# Fitting a helical minibinder to a DUF3592 domain

One threonine, midway along a target helix, meets every helix of the starting 64-residue minibinder. The target is a DUF3592 domain-containing protein from Gammaproteobacteria. All structures and outcomes here are computed, and none has been tested experimentally.

Target sequence: MLAIIFSSDAFAGYNANFDGKVKRVITYTYSTQILIEVENQPTSHPECTVFGLMVIDPDTPDNIRQLVLTRLMTAYATGEVVTIGYDNKGSCVNGRMKVFRVG

Starting binder: GSSSSSLSSEETQEVMQELADYLVKQKKKGNKKKIKKIKKLADKYSETGDLEKFLKAVRKEIKS

Structure prediction before any mutation:
């Protein structure tokens, strides 16, 4: 009877949040990466080393990636504050912190 | 994805660029209602992942 347990902490991909306005959204015609700059984004991280822009995982399925991109573009256009979920312990892509949640 | 009428990568990028230009324009004009409509479309189709229907709805909204 010990199904325990646990609980686990699964590190479900992200474990921290911050709030800020979206300042930049960058896409590429020859790459699936999407880079963003958001107010209050972290400027230090125990594993990621490249700061200034955060990244939407380029391996995100294309349909989801375009919908996330639209959400970011609308947030940029309204100037609203969004909550960004990220992993404050790891999950770097080319040295940048990965965005797991917008909104 | 839907296999019967998927959009090409170029078509998708073109619509997304048109959307980006539209949103910048509406931001400059202060048209928050039009921007919120696009946000609602993105929220709606994020639940199903139906990018093709999303892009069609967006293109119709941009034209109106």

That threonine is Thr70, in a site running from Asn63 to Glu80. Each trial edits the best design so far, initially the starting binder.

## Helix 1 and the face around target Met73

Trial 1 is Gln13Met + Leu23Arg + Phe54Ala. Binder Gln13 has no steady target contact, Leu23 rests on target Met73 and Thr74, and Phe54 on Leu67 and Thr70. The variant is predicted to bind far more weakly than the starting design. No reliable pose emerges. Placing a charge against a methionine and removing an aromatic ring could each be costly.

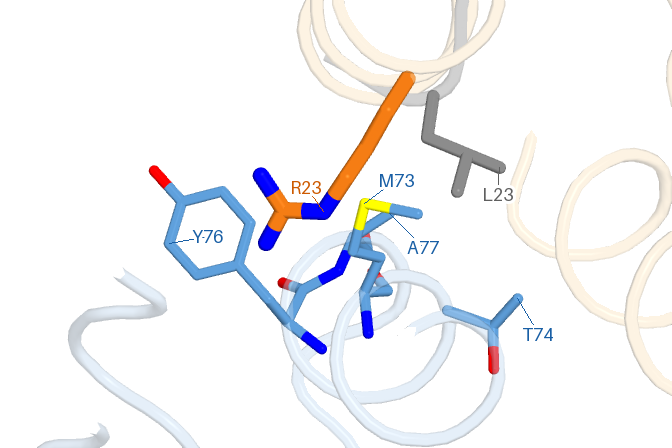
Leu23Arg overlaid on the earlier pose near target Met73, Thr74 and Ala77, with the old side chain gray, the new one orange and target residues blue. Here and below, any dashes link polar atoms that lie close in one sampled model; the text goes by what most predictions agree on, which may be fewer bonds.

Trial 2 tries Met16Leu + Ile35Met + Tyr45Pro. Binder Met16 lies against target Gln66 and Leu69, Ile35 against Thr74, Ala77 and Thr78, and Tyr45 only grazes Leu67. The modelled interaction is greatly weakened. The binder's placement becomes uncertain. Proline may disrupt helix 2, though the other edits could contribute.

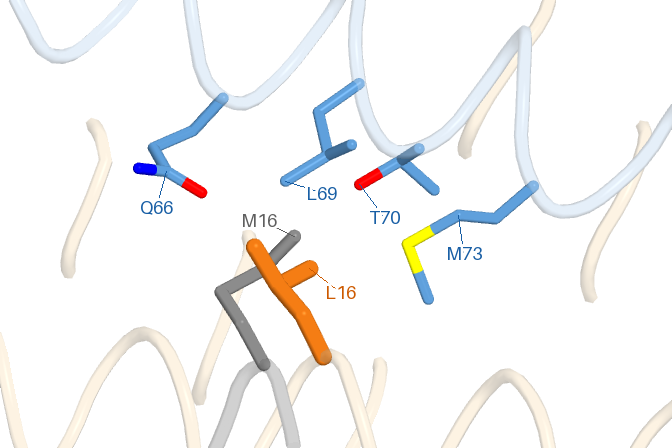
Met16Leu beside target Gln66, Leu69, Thr70 and Met73.

Trial 3 combines Leu23Val + Lys27Arg + Lys39Arg. Besides Leu23, this alters binder Lys27, which leans on target Tyr76 and Ala77, and Lys39, which touches Thr74 and forms a salt bridge with Glu80. In the prediction, this is a large step backward. No dependable complex results. Both arginines keep the positive charge, so altered shape or valine's shorter reach may be responsible.

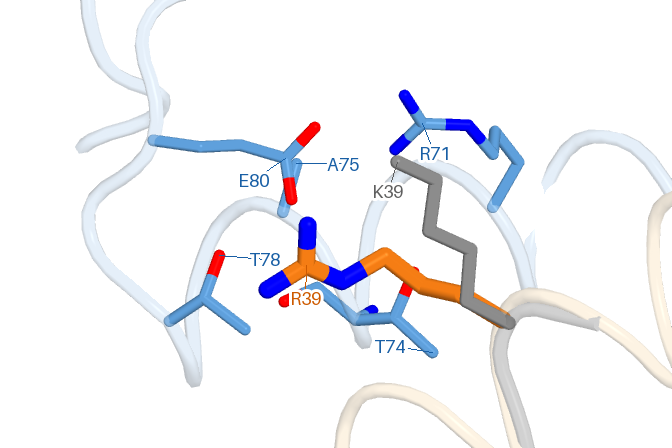
Lys39Arg on the earlier pose, near target Arg71, Thr74 and Glu80.

Trial 4, Met16Ala + Lys27Ala, trims the binder side chains touching target Gln66 and Leu69 at one end and Tyr76 and Ala77 at the other. In silico, affinity declines sharply. The pose is unresolved, and alanine is probably too short to replace that packing.

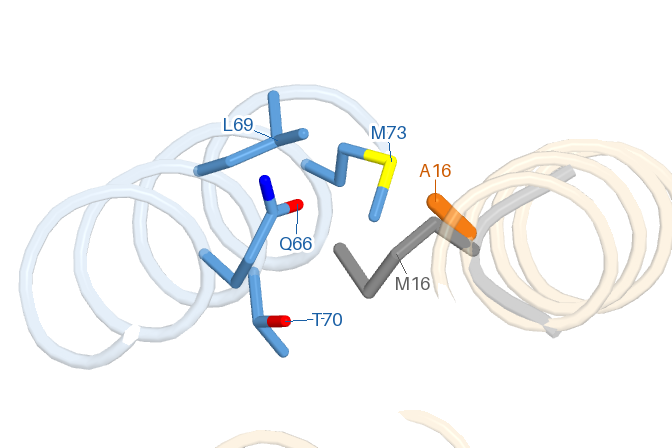
Met16Ala on the earlier pose, near target Gln66, Leu69 and Met73.

Trial 5 makes Met16Gln alone, again at the residue facing target Gln66 and Leu69. The variant is expected to bind worse than the starting design. It has no trustworthy pose. Glutamine is similar in length but polar, and in this setting its amide may lack partners to compensate for shedding water.

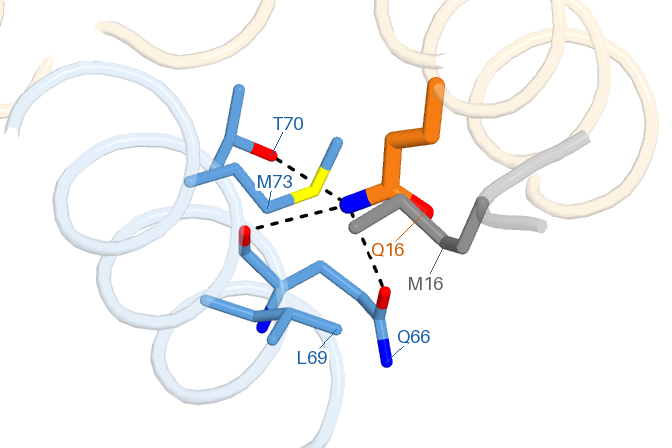
Met16Gln beside target Gln66, Leu69 and Thr70.

Trial 6 pairs Gln13Arg + Leu23Trp, changing a binder residue without steady contacts and the leucine on target Met73 and Thr74. The predicted complex is much looser. Its arrangement is unclear, but tryptophan may be too bulky for the leucine's space.

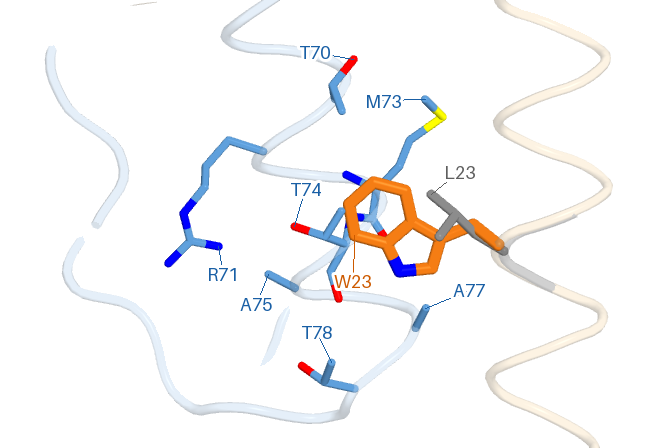
Leu23Trp on the earlier pose, near target Met73, Thr74 and Ala77.

Trial 7, Leu23Gln + Ser46Leu, replaces that same leucine and a binder serine that brushes target Leu67. Much weaker binding is expected. No firm pose is found. A polar amide may suit the Met73 patch poorly, or the added leucine may crowd Leu67.

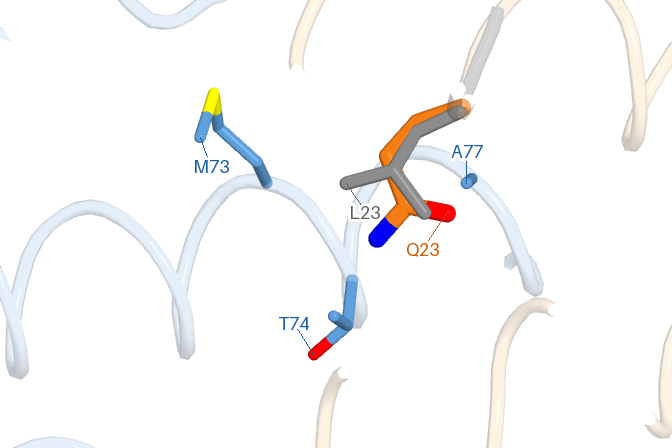
Leu23Gln on the earlier pose, near target Met73, Thr74 and Ala77.

Trial 8 is Gln13Asn + Met16Ser + Leu23Met. Of these binder residues, Met16 and Leu23 touch the target, together covering Gln66, Leu69, Met73 and Thr74. The computed interaction is severely weakened. The binder has no convincing placement. Serine's short reach is one possible cause, and both serine and asparagine can destabilize helices.

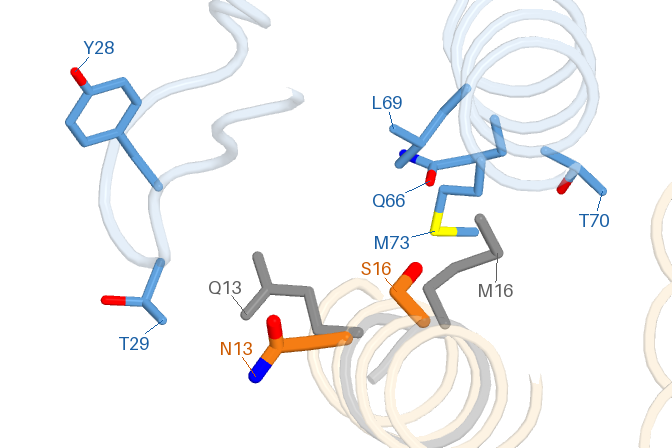
Met16Ser and Gln13Asn on the earlier pose, with target Tyr28, Thr29, Gln66 and Leu69.

## Helix 2 and the stretch from target Thr70 to Thr78

Trial 9 makes Ala42Leu, where the binder's methyl group sits against target Thr70. In the model, this looks like an improvement, and it becomes the best design so far. Leu42 keeps Thr70 and reaches Arg71, probably filling space that alanine left open. Nearby packing shifts too. Binder Met16 trades Gln66 for Thr70 and Leu51 gains Leu67, while Leu19 loses Thr70 and Leu23 loses Met73.

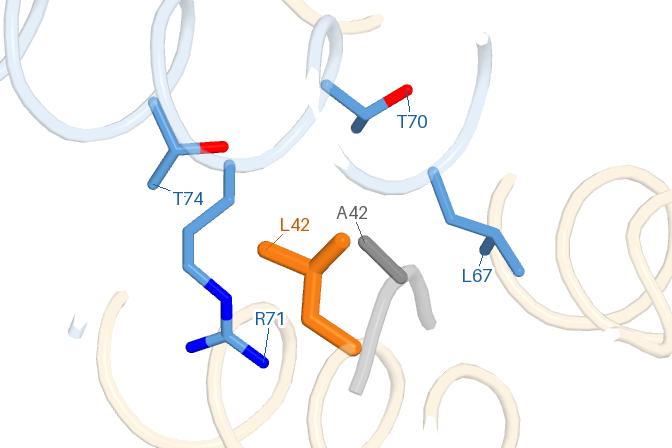
Ala42Leu among target Leu67, Thr70, Arg71 and Thr74.

Trial 10, Leu42Lys, replaces the binder leucine now resting on target Thr70 and Arg71. Computed affinity falls far below that of the best design so far. No reliable pose remains. Lysine would bring positive charge close to Arg71, so this position seems to need nonpolar bulk rather than length alone.

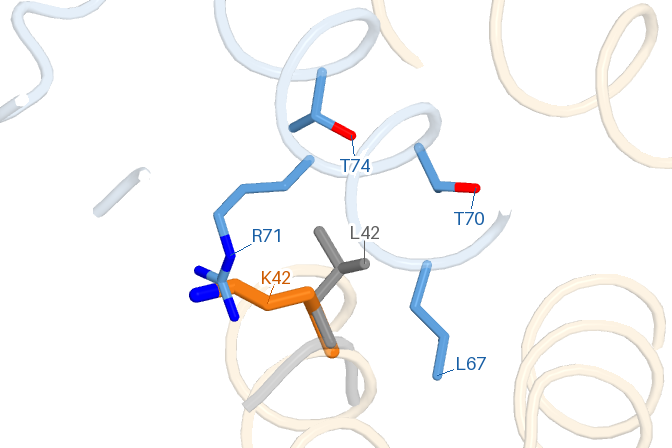
Leu42Lys on the earlier pose, near target Thr70, Arg71 and Thr74.

Trial 11 is Ala20Leu + Leu23Ile + Asp43Tyr. In the current design, binder Ala20 touches target Met73, Leu23 touches Thr74, and Asp43 forms a salt bridge with Arg71. The modelled interface binds worse. Leu20 stays on Met73 and Ile23 adds Ala77 to Thr74, but Tyr43 makes no lasting contact. The lost salt bridge plausibly outweighs the added packing.

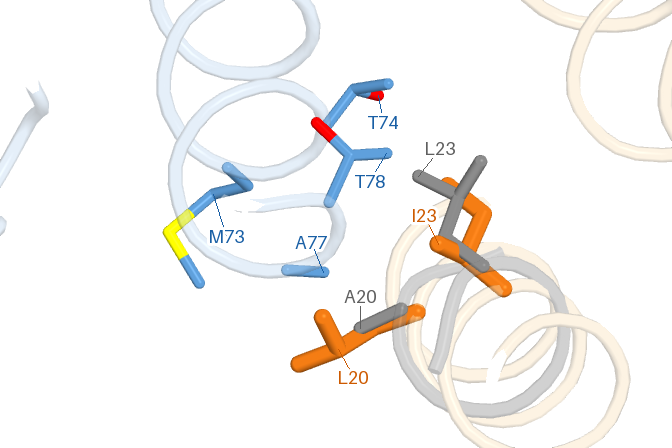
Leu23Ile and Ala20Leu beside target Met73, Thr74 and Ala77.

Trial 12 tries Leu23Ala + Lys27Leu + Ile38Ser. Binder Leu23 lies on target Thr74, Lys27 now lies on Thr78, and Ile38 only skims Thr74. The complex is predicted to be far looser. Its geometry is uncertain. Shrinking Leu23 and Ile38 may leave a hollow over Thr74 and weaken the binder's own core.

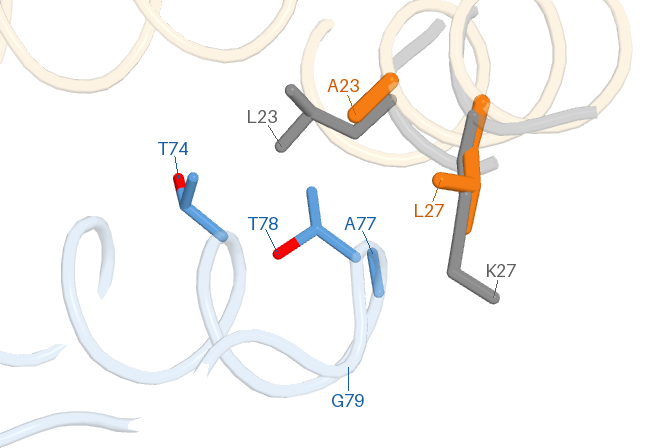
Lys27Leu and Leu23Ala on the earlier pose, near target Thr74, Ala77 and Thr78.

## Around target Asn63 and Gln66

Trial 13 pairs Ala20Leu + Leu51Phe. Binder Ala20 touches target Met73, and Leu51 sits against Asn63, Gln66 and Leu67. The variant is expected to bind more strongly, and both edits are carried forward. The new side chains keep the same partners, while binder Met16 loses Leu69. Larger nonpolar groups may cover these surfaces more fully, but neither edit can be credited alone.

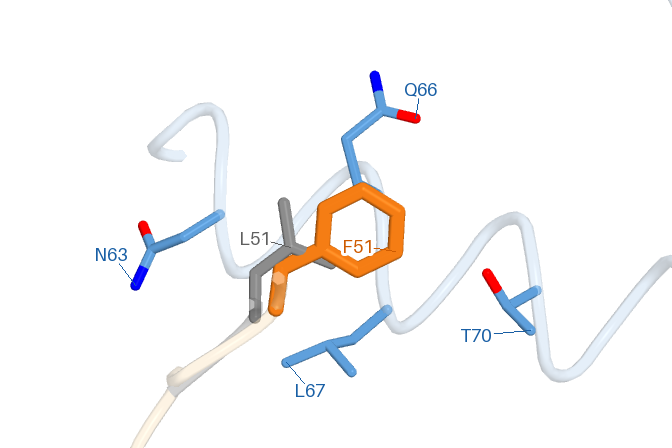
Leu51Phe beside target Asn63, Gln66 and Leu67.

Trial 14 is Gly49Leu + Phe54His. The backbone of binder Gly49, in a loop, hydrogen-bonds to target Asn63, and Phe54 covers Leu67 and Thr70. The predicted interaction is greatly weakened. No credible pose emerges. The loop may need glycine's backbone freedom, and histidine is a smaller, more polar partner for Leu67.

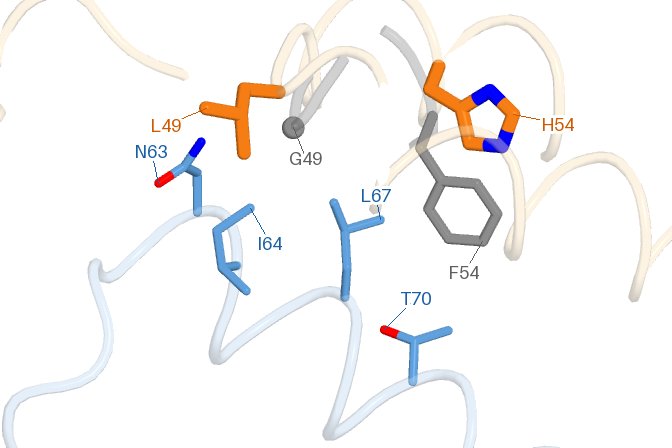
Phe54His and Gly49Leu on the earlier pose, near target Asn63, Leu67 and Thr70.

Trial 15 combines Met16Gln + Phe51Leu + Glu52Asn. Binder Met16 now rests on target Thr70 and Met73, Phe51 on Asn63, Gln66 and Leu67, and Glu52 has no steady partner. The model counts this as a step forward, making it the best design so far. Gln16 hydrogen-bonds to Gln66 and Thr70 while still touching Met73. The restored Leu51 keeps the same partners, Asn52 stays out of steady contact, and binder Thr12 gains packing against Gln66.

Met16Gln alone was unfavorable in trial 5. The shifted packing since then may let its amide find partners, although this trial does not isolate its contribution.

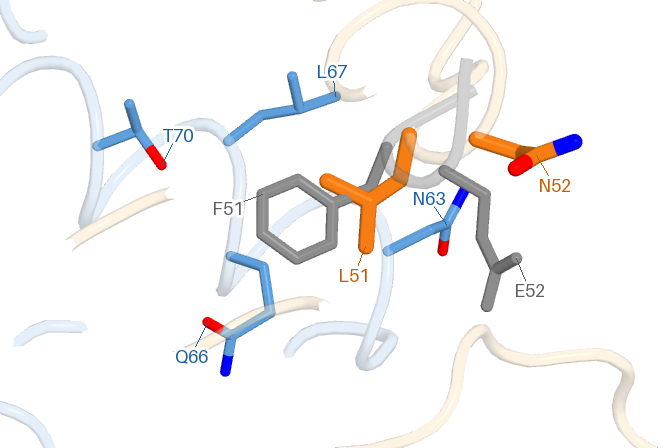
Phe51Leu and Glu52Asn near target Asn63, Gln66 and Leu67.

Trial 16 is Lys27Arg + Ile35Val + Leu51Tyr. Binder Lys27 and Ile35 both touch target Thr78, with Lys27 also hydrogen-bonding to its backbone, and Leu51 meets Asn63, Gln66 and Leu67. In silico, affinity drops steeply. Arg27 and Tyr51 retain those contacts, but Val35 hardly reaches Thr78. Binder Thr12 also leaves Gln66, and Gln16 loses its bond to Thr70. Small losses at both ends of the site may add up.

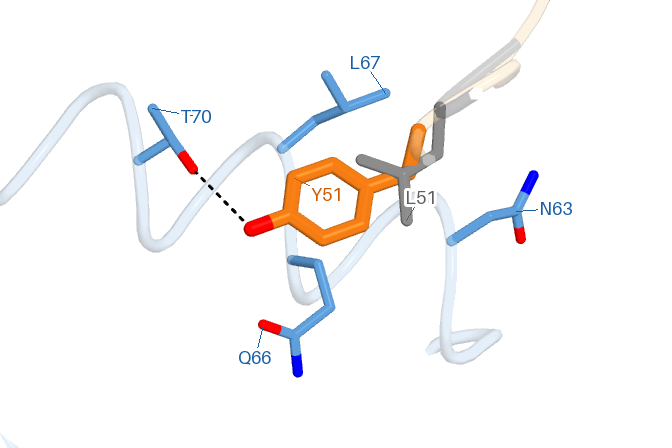
Leu51Tyr beside target Asn63, Gln66, Leu67 and Thr70.

Trial 17 pairs Gln16Ser + Asp43Glu. Binder Gln16 bonds to target Gln66 and Thr70 and touches Met73, while Asp43 pairs with Arg71. The interface is predicted to bind far worse. Neither new residue holds a steady contact, binder Leu23 loses Ala77, and Lys39 sits close to the like-charged Arg71. Serine seems too short, and glutamate's extra carbon may misplace its charge.

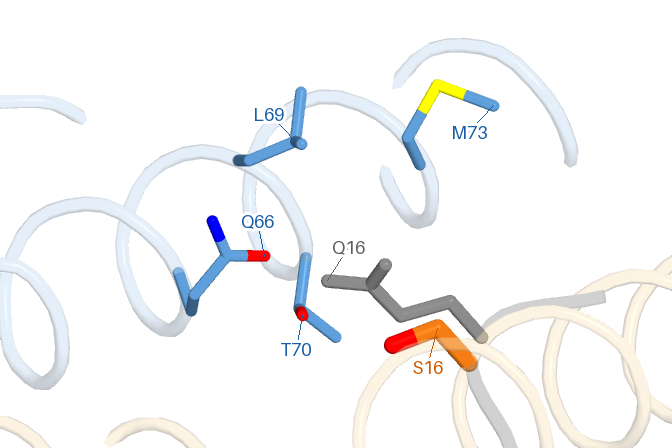
Gln16Ser near target Gln66, Thr70 and Met73.

## What the site asks of a binder

The best design overall comes from trial 15 and differs from the start by Met16Gln + Ala20Leu + Ala42Leu + Glu52Asn. It is predicted to bind far better, with a confidently modelled interface.

Final binder: GSSSSSLSSEETQEVQQELLDYLVKQKKKGNKKKIKKIKKLLDKYSETGDLNKFLKAVRKEIKS

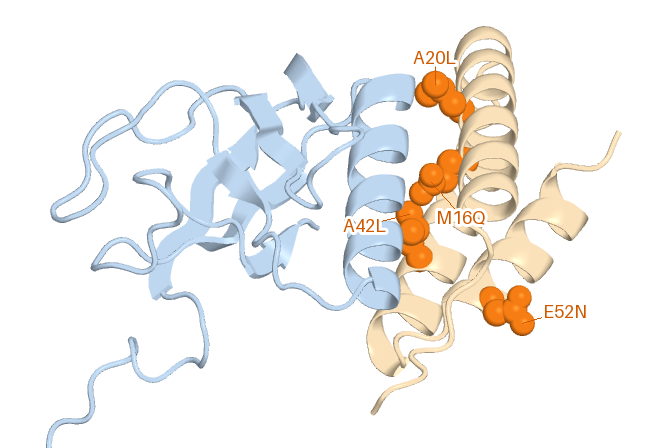
The final complex, with the target pale blue, the binder pale orange and side chains that differ from the start as orange spheres.

The predictions favor nonpolar cover along the target helix. The clearest case is binder Leu42 on target Thr70, Arg71 and Thr74, the only improvement traced to a single edit. Around it, Leu51 and Phe54 cover Leu67, Leu20 meets Met73, Leu23 meets Thr74 and Ala77, and Ile35 reaches Thr78.

They also favor polar groups with the right reach: binder Asp43 for target Arg71, Lys39 for Glu80, Lys27 for the Thr78 backbone, and the Gly49 backbone for Asn63. Gln16 suits Gln66 and Thr70, apparently only when its surroundings position it well.

The predictions argue against lysine at binder position 42. More tentatively, because these edits came in combinations, they discourage short side chains at 16, departures from Leu23, Asp43, Gly49 or Phe54, and proline within helix 2.